Researcher: The target is a bacterial HEPN domain-containing protein, with this sequence: MEIAKANESLNAAEHCYTEGLYNSSVSRAYYSMYQAAQAALEAAGLKRAEWTHGGLHATFANELTRRRKLYSSFLARDLNVVQDLRHTADYRDSDVSKRQATRALAKAREFVSLIKKGMSNG

The starting minibinder is: MSIEDVELDEEDDKAFSAAAKVYGKLMDEGIPFNEENFVKEMVKLGYSEDSASAIYTVYKIRFFLDPNAEENKKAYLEALEKFRASR

A model of the two together, with the target as the first chain:
């Protein structure tokens, strides 16, 4: 996974947000974080042929934030929070608000930025 | 004090590892993340219901809630002590 693909997903999330498409914006924000987390795992030597979402979340939290302490556990929390918001948005009676999308985008920007820094300092 | 500064012993660490995997399993299976579903999975891994319930609280606060809120810090420390007492 190239970290630049996380930037492309983040740009798509910003575009959806500007268009008022808040469910789509959060979905793209989560995907940018997922791609960045995958890139960080691969840089740490933890590449898999395929990740499930749960497998990636568990491995990122356990290996990169808790055991190796390469990243703050707050990044694992933010990954969980934005995923949970995205999952809620998949149900018709739980649309994402502008405020929620704004916060999810902020989390995604910080997440991708800190992963880039962590990979460059290695 | 941040809850990230709280020292985790080896058994705490194993429980956090298991909790992350259970959360990931529930996510992949499309099963809601809640105490009931989490405890059922942790019991399959050999944890008592009391230990699993305490770990649910610890994990939820650390990985879903605001850990800087004073009520959450208090609940986290209490749940961690309950886990340590029950294992």
């Amino acid at each position: 996974m190239e970290i630049a693909k996380a930037n492309e997903s983040l740009n798509a999330a910003e575009h959806c947000y500007t268009e008022g498409l808040y469910n789509s914006s959060v979905s793209r924000a989560y995907y940018s974080m997922y791609q960045a987390a995958q890139a960080a795992l691969e840089a740490a030597g933890l590449k898999r042929a395929e990740w499930t979402h749960g497998g990636l979340h568990a491995t990122f939290a356990n290996e990169l934030t808790r055991r190796r302490k390469l990243y703050s556990s707050f990044l694992a929390r933010d990954l969980n929070v934005v995923q949970d918001l995205r999952h809620t948005a998949d149900y018709r009676d739980s649309d994402v608000s502008k405020r929620q999308a704004t916060r999810a985008l902020a989390k995604a920007r910080e997440f991708v930025s800190l992963i880039k820094k962590g990979m460059s300092n290695g | 004090m941040s809850i990230e500064d709280v020292e985790l012993d080896e058994e705490d660490d194993k429980a956090f590892s298991a909790a992350a995997k259970v959360y990931g399993k529930l996510m992949d299976e499309g099963i809601p993340f809640n105490e009931e579903n989490f405890v059922k999975e942790m019991v399959k891994l050999g944890y008592s219901e009391d230990s699993a319930s305490a770990i649910y609280t610890v994990y939820k606060i650390r990985f879903f809630l605001d850990p800087n809120a004073e009520e959450n810090k208090k609940a986290y420390l209490e749940a961690l002590e309950k886990f340590r007492a029950s294992r």

All structures and binding effects here are predicted by computation, not measured in a laboratory.

The first trial is A20V+M27I. In the binder's first helix, Ala20 rests against target Ala58, and Met27 against target His53, Gly54, His57 and Gln83. What happens?

Modeller: The pair is predicted to be deleterious, so the starting sequence remains the working design. Val20 adds contact with target Asn62, and Ile27 keeps methionine's partners. Beta-branched residues can strain a helix, but the contacts don't explain the loss.

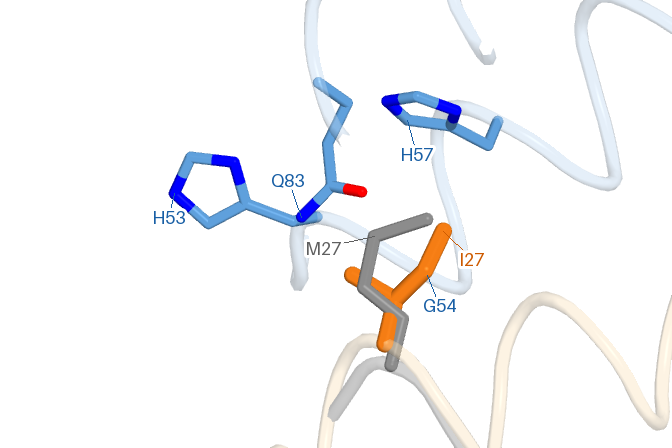
M27I beside target His53, Gly54, His57 and Gln83, with the old side chain gray, the new one orange and the target's residues blue. In every panel, a dashed line is a polar contact in that particular model; the text follows the consensus of the predictions, so the two can differ.

Researcher: What about A20N+D28Y? Binder Asp28, also in the first helix, sits against target Thr52 and hydrogen-bonds to it and to the backbone of His53 and Gly54.

Modeller: This is predicted to be strongly deleterious, with no reliable binding pose. Both side chains grow, so either could crowd the target.

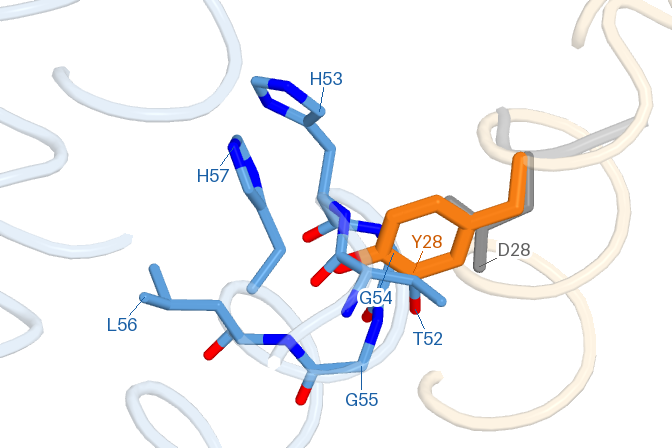
D28Y overlaid on the earlier pose, with target Thr52 through His57.

Researcher: And D28H alone, at that same hydrogen-bonding position?

Modeller: The prediction is again strongly deleterious, and the binder's placement becomes uncertain. A small carboxylate suits backbone NH groups at the start of a target helix, and a ring probably cannot fit the same way.

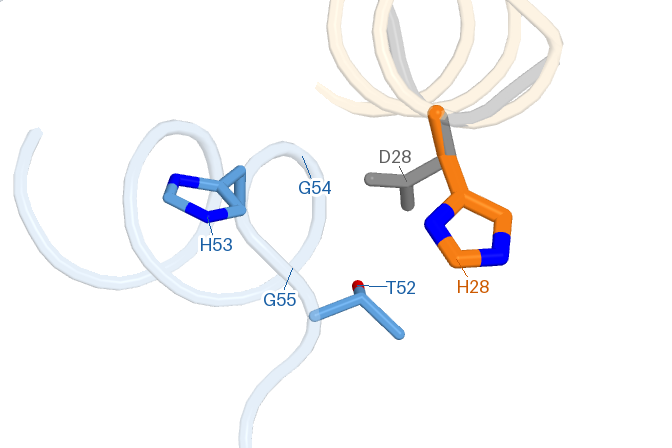
D28H overlaid on the earlier pose, with target Thr52 through Gly55.

Researcher: Next is A20R+F64L, changing the alanine facing target Ala58 and a phenylalanine in the binder's third helix that lies on target Asn80.

Modeller: Together they are predicted to be highly deleterious, leaving no dependable complex. Arginine may be too long here and repelled by target Arg66 and Arg67, though leucine's share is unknown.

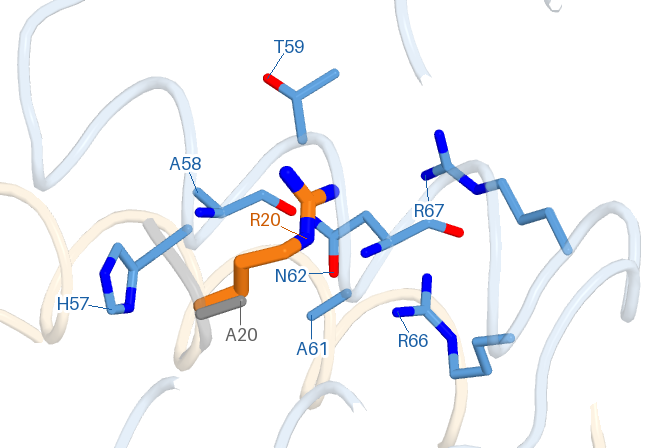
A20R overlaid on the earlier pose, near target Ala58, Asn62, Arg66 and Arg67.

Researcher: How does D28Y+F64L fare, altering the contacts with target Thr52 and Asn80?

Modeller: A large deleterious effect is predicted, again without a credible pose. Every ring tried at binder position 28 has gone this way, which casts suspicion on tyrosine without clearing leucine.

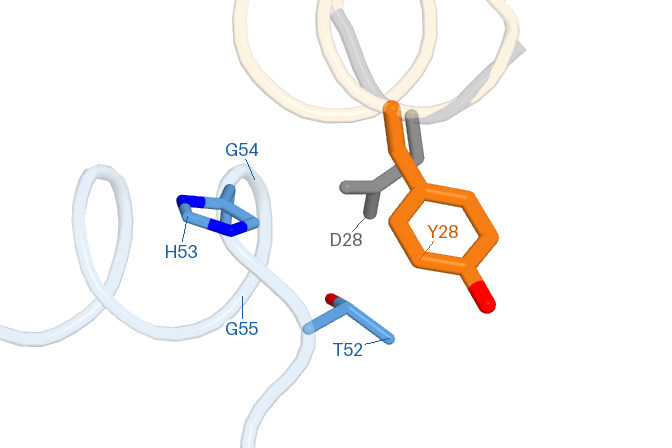
D28Y overlaid on the earlier pose, beside target Thr52, His53, Gly54 and Gly55.

Researcher: Binder Asp13, in the first helix, forms a salt bridge with target Arg66. What does D13E do?

Modeller: It is predicted to be neutral and is not kept. Glu13 preserves the bridge, although binder Ser17 loses its hydrogen bond to that arginine. Either acid seems able to reach.

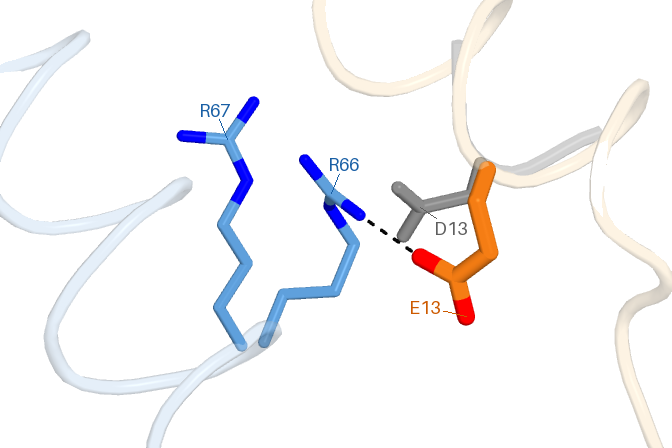
D13E with target Arg66 and Arg67.

Researcher: E4D shortens a binder loop residue that hydrogen-bonds to target Ser72 and Ser73. Does that matter?

Modeller: The predicted effect is neutral, so Glu4 stays. Asp4 bonds only to target Ser73, suggesting that the Ser72 bond is dispensable.

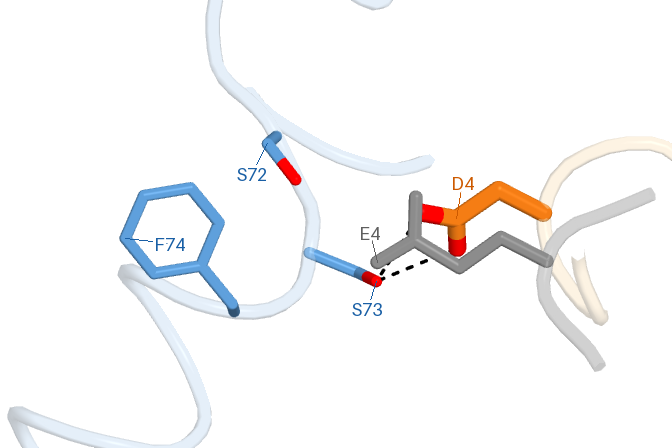
E4D with target Ser72, Ser73 and Phe74.

Researcher: Now S17E+D28N. Binder Ser17, in the first helix, hydrogen-bonds to target Arg66 and Arg67 and makes a backbone bond with Asn62. Asp28 holds the target's Thr52 region.

Modeller: This combination is predicted to be neutral, and the working design stands. Glu17 trades serine's bonds for a salt bridge with target Arg67. Asn28 retains target Thr52 and the Gly54 backbone, but not His53. Shape may matter more than charge at 28, unless the mutations offset each other.

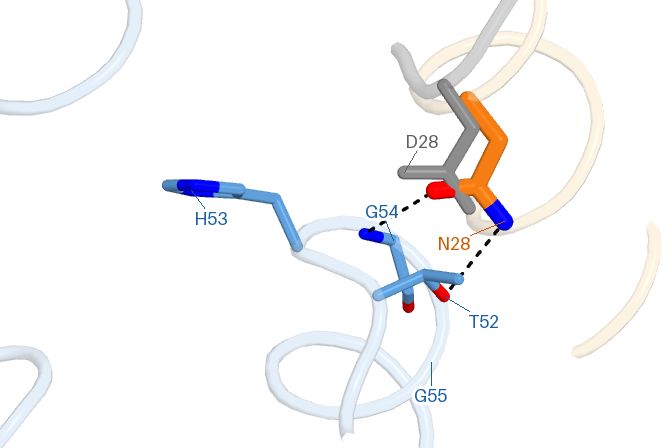
D28N with target Thr52 through Gly55.

Researcher: What about F16W+D28N? Binder Phe16, in the first helix, lies against target Arg66, and Asp28 again starts out bonded to target Thr52.

Modeller: These are predicted to be severely deleterious, with no trustworthy pose. Since Asn28 is tolerated alongside Glu17, the larger tryptophan ring is the likelier cause, though it is not tested alone.

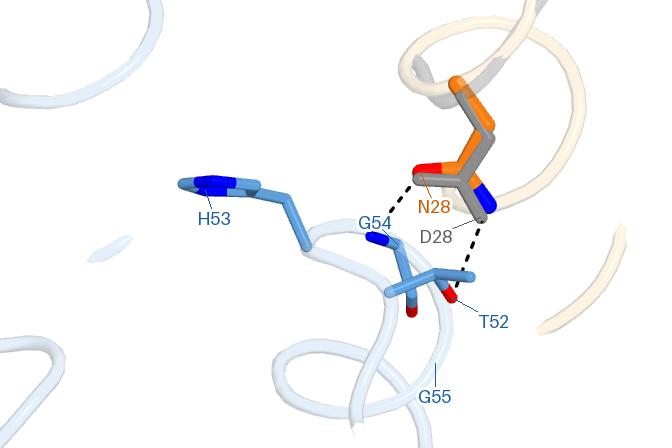
D28N beside target Thr52, His53, Gly54 and Gly55.

Researcher: And F64T, replacing the binder's ring on target Asn80?

Modeller: That is predicted to be beneficial, and it enters the working design. Thr64 only grazes target Arg77 and Val81, while binder Ser17 gains a hydrogen bond to target Asn62 and loses the one to Arg66. The contacts offer no clear explanation, although removing bulk might let the binder settle differently.

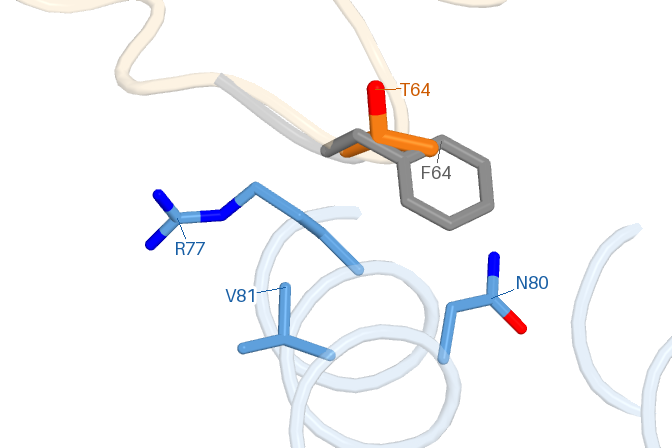
F64T with target Arg77, Asn80 and Val81.

Researcher: Binder Ser17 now bonds to target Asn62 and Arg67. What comes of S17T?

Modeller: A beneficial effect is predicted, so Thr17 is carried forward. It hydrogen-bonds to target Asn62 and Arg66. Binder Ala20 gains contact with Asn62 and binder Tyr23 bonds to target Asn80, while some contacts with target His53 and Arg77 disappear. The added methyl may help orient the hydroxyl toward its partners.

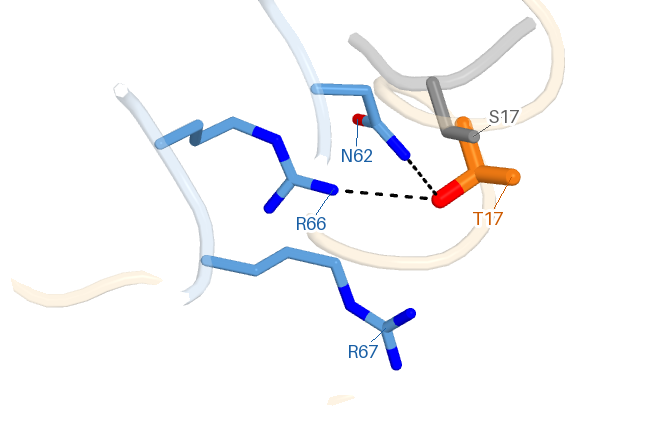
S17T with target Asn62, Arg66 and Arg67.

Researcher: Binder Arg62, in the third helix, leans on target Arg66. How about R62F?

Modeller: It is predicted to be neutral and is left out. Phe62 lies against target Ser73 and Phe74 instead, but binder Thr17 and Tyr23 lose their hydrogen bonds to target Asn62 and Asn80. Gains and losses may cancel.

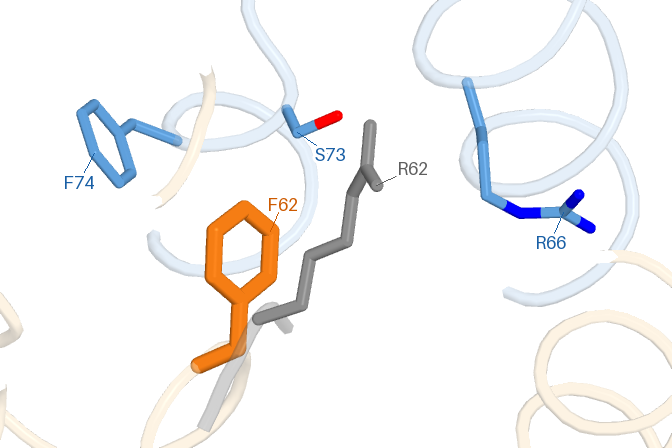
R62F with target Arg66, Ser73 and Phe74.

Researcher: Next comes A20Q+T64E. Binder Ala20 contacts target Ala58 and Asn62, while Thr64 just brushes target Arg77 and Asn80.

Modeller: The pair is predicted to be strongly deleterious. Gln20 additionally reaches target Ala61, and Glu64 only skims target Arg77, forming no salt bridge. Binder Thr17 and Tyr23 lose their bonds to target Asn62 and Asn80. Glutamine may wedge the helices apart, consistent with the other enlargements at 20, but each of those also comes with a second mutation.

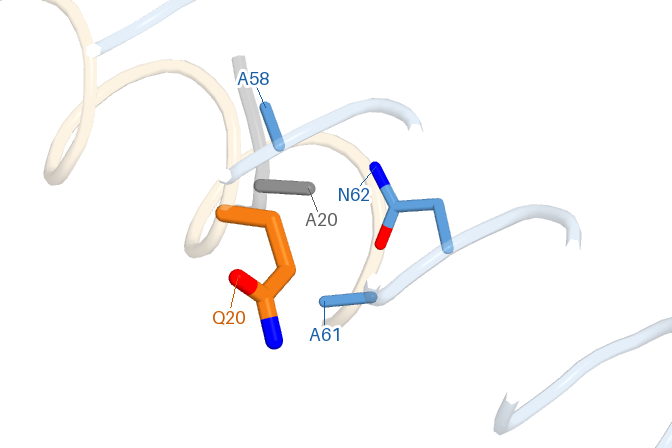
A20Q with target Ala58, Ala61 and Asn62.

Researcher: What about E4K? Binder Glu4 hydrogen-bonds to target Ser72 and to both the side chain and backbone of Ser73.

Modeller: Reversing the charge is predicted to be highly deleterious, and no convincing pose remains. Unlike either acid, lysine's side chain cannot accept hydrogen bonds, and it may be repelled by this arginine-rich face.

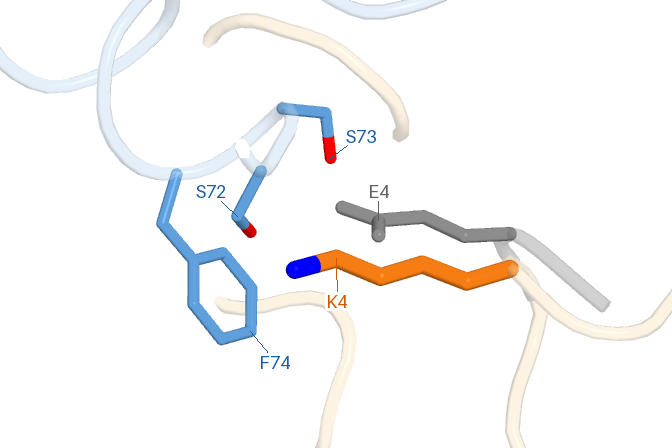
E4K overlaid on the earlier pose, with target Ser72, Ser73 and Phe74.

Researcher: Then Y23W+Y59F? Binder Tyr23, in the first helix, touches and hydrogen-bonds to target Asn80. Binder Tyr59, in the third, has only glancing contact with target Ala61.

Modeller: They are predicted to be beneficial, and both join the working design. Trp23 spreads across target His57, Ala58 and Asn80, while Phe59 has no lasting target contact. A few contacts elsewhere drop away, including binder Phe63's backbone bond with Asn80. The broader ring plausibly covers more surface, but the mutations' contributions cannot be separated.

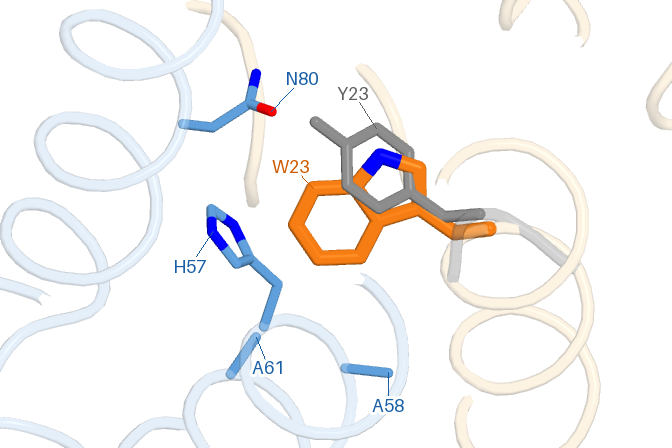
Y23W with target His57, Ala58, Ala61 and Asn80.

Researcher: In this background, binder Arg62 still rests on target Arg66. What does R62F do now?

Modeller: Once more the prediction is neutral, and arginine stays. Phe62 contacts target Arg66 and Ser73 and makes a backbone hydrogen bond with Arg77. The position seems permissive, since different contacts bring no clear gain.

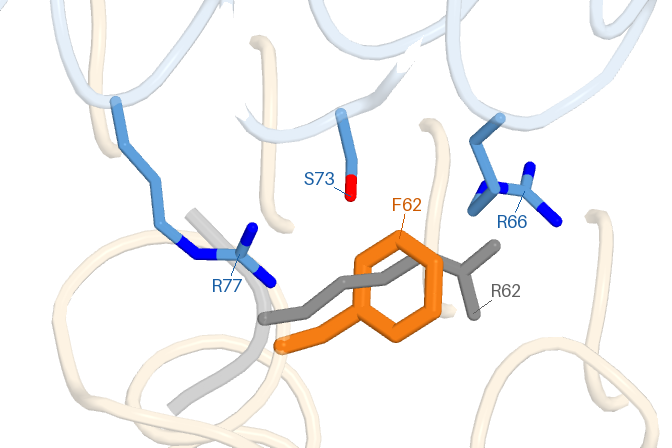
R62F with target Arg66, Ser73 and Arg77.

Researcher: And F16R, at the binder ring lying against target Arg66?

Modeller: It is predicted to be severely deleterious, with no reliable placement of the binder. An aromatic face suits arginine, whereas another positive charge probably repels it. The earlier tryptophan variant hints that ring size matters too.

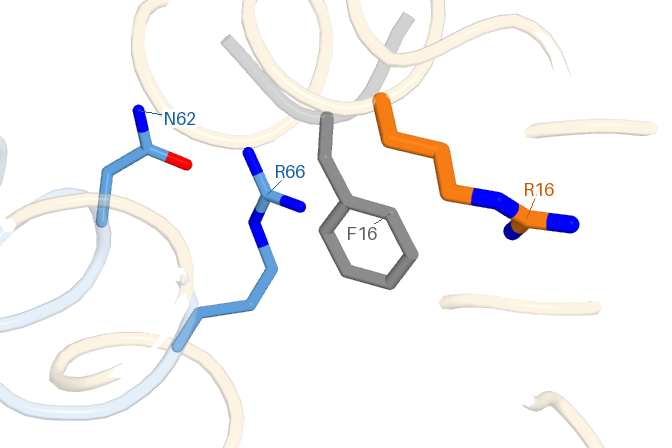
F16R overlaid on the earlier pose, with target Asn62 and Arg66.

Researcher: Which design is best overall?

Modeller: The one carrying S17T+Y23W+Y59F+F64T. It is predicted to bind far better than the start, and its interface is modelled with confidence. Its sequence is: MSIEDVELDEEDDKAFTAAAKVWGKLMDEGIPFNEENFVKEMVKLGYSEDSASAIYTVFKIRFTLDPNAEENKKAYLEALEKFRASR

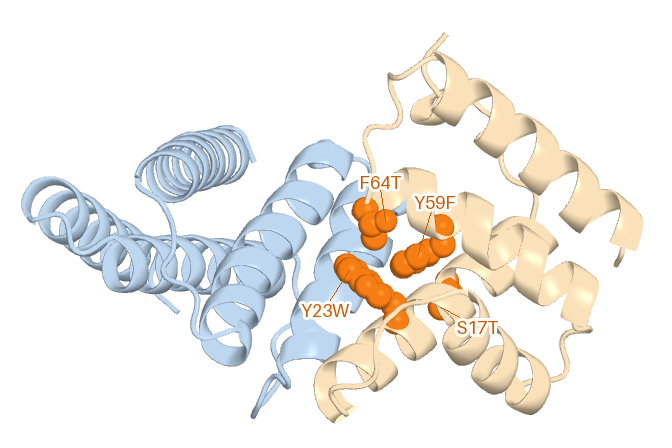
The final complex, with the target pale blue, the binder pale orange and side chains that differ from the start as orange spheres.

Researcher: So what does this target want from a binder?

Modeller: The predictions favor an interface carried largely by the binder's first helix. Around target Arg66, they favor an acid at binder position 13, phenylalanine at 16 and threonine at 17, which also bonds to target Asn62. Alanine is preferred at 20, and tryptophan at 23 covers target His57, Ala58 and Asn80, though that evidence comes from paired mutations. Binder Met27 lies over target His53, Gly54 and His57, and a compact hydrogen-bond acceptor at 28 engages target Thr52 and the Gly54 backbone.

Elsewhere, they favor an acid at binder position 4 for target Ser73, and threonine over phenylalanine at 64. Binder Phe63 and Pro67 supply packing around target Ser73, Phe74 and Ala76, but are never varied. The changes to avoid are positive charge at binder positions 4 and 16, rings at 28 and, less certainly, tryptophan at 16 or anything larger than alanine at 20.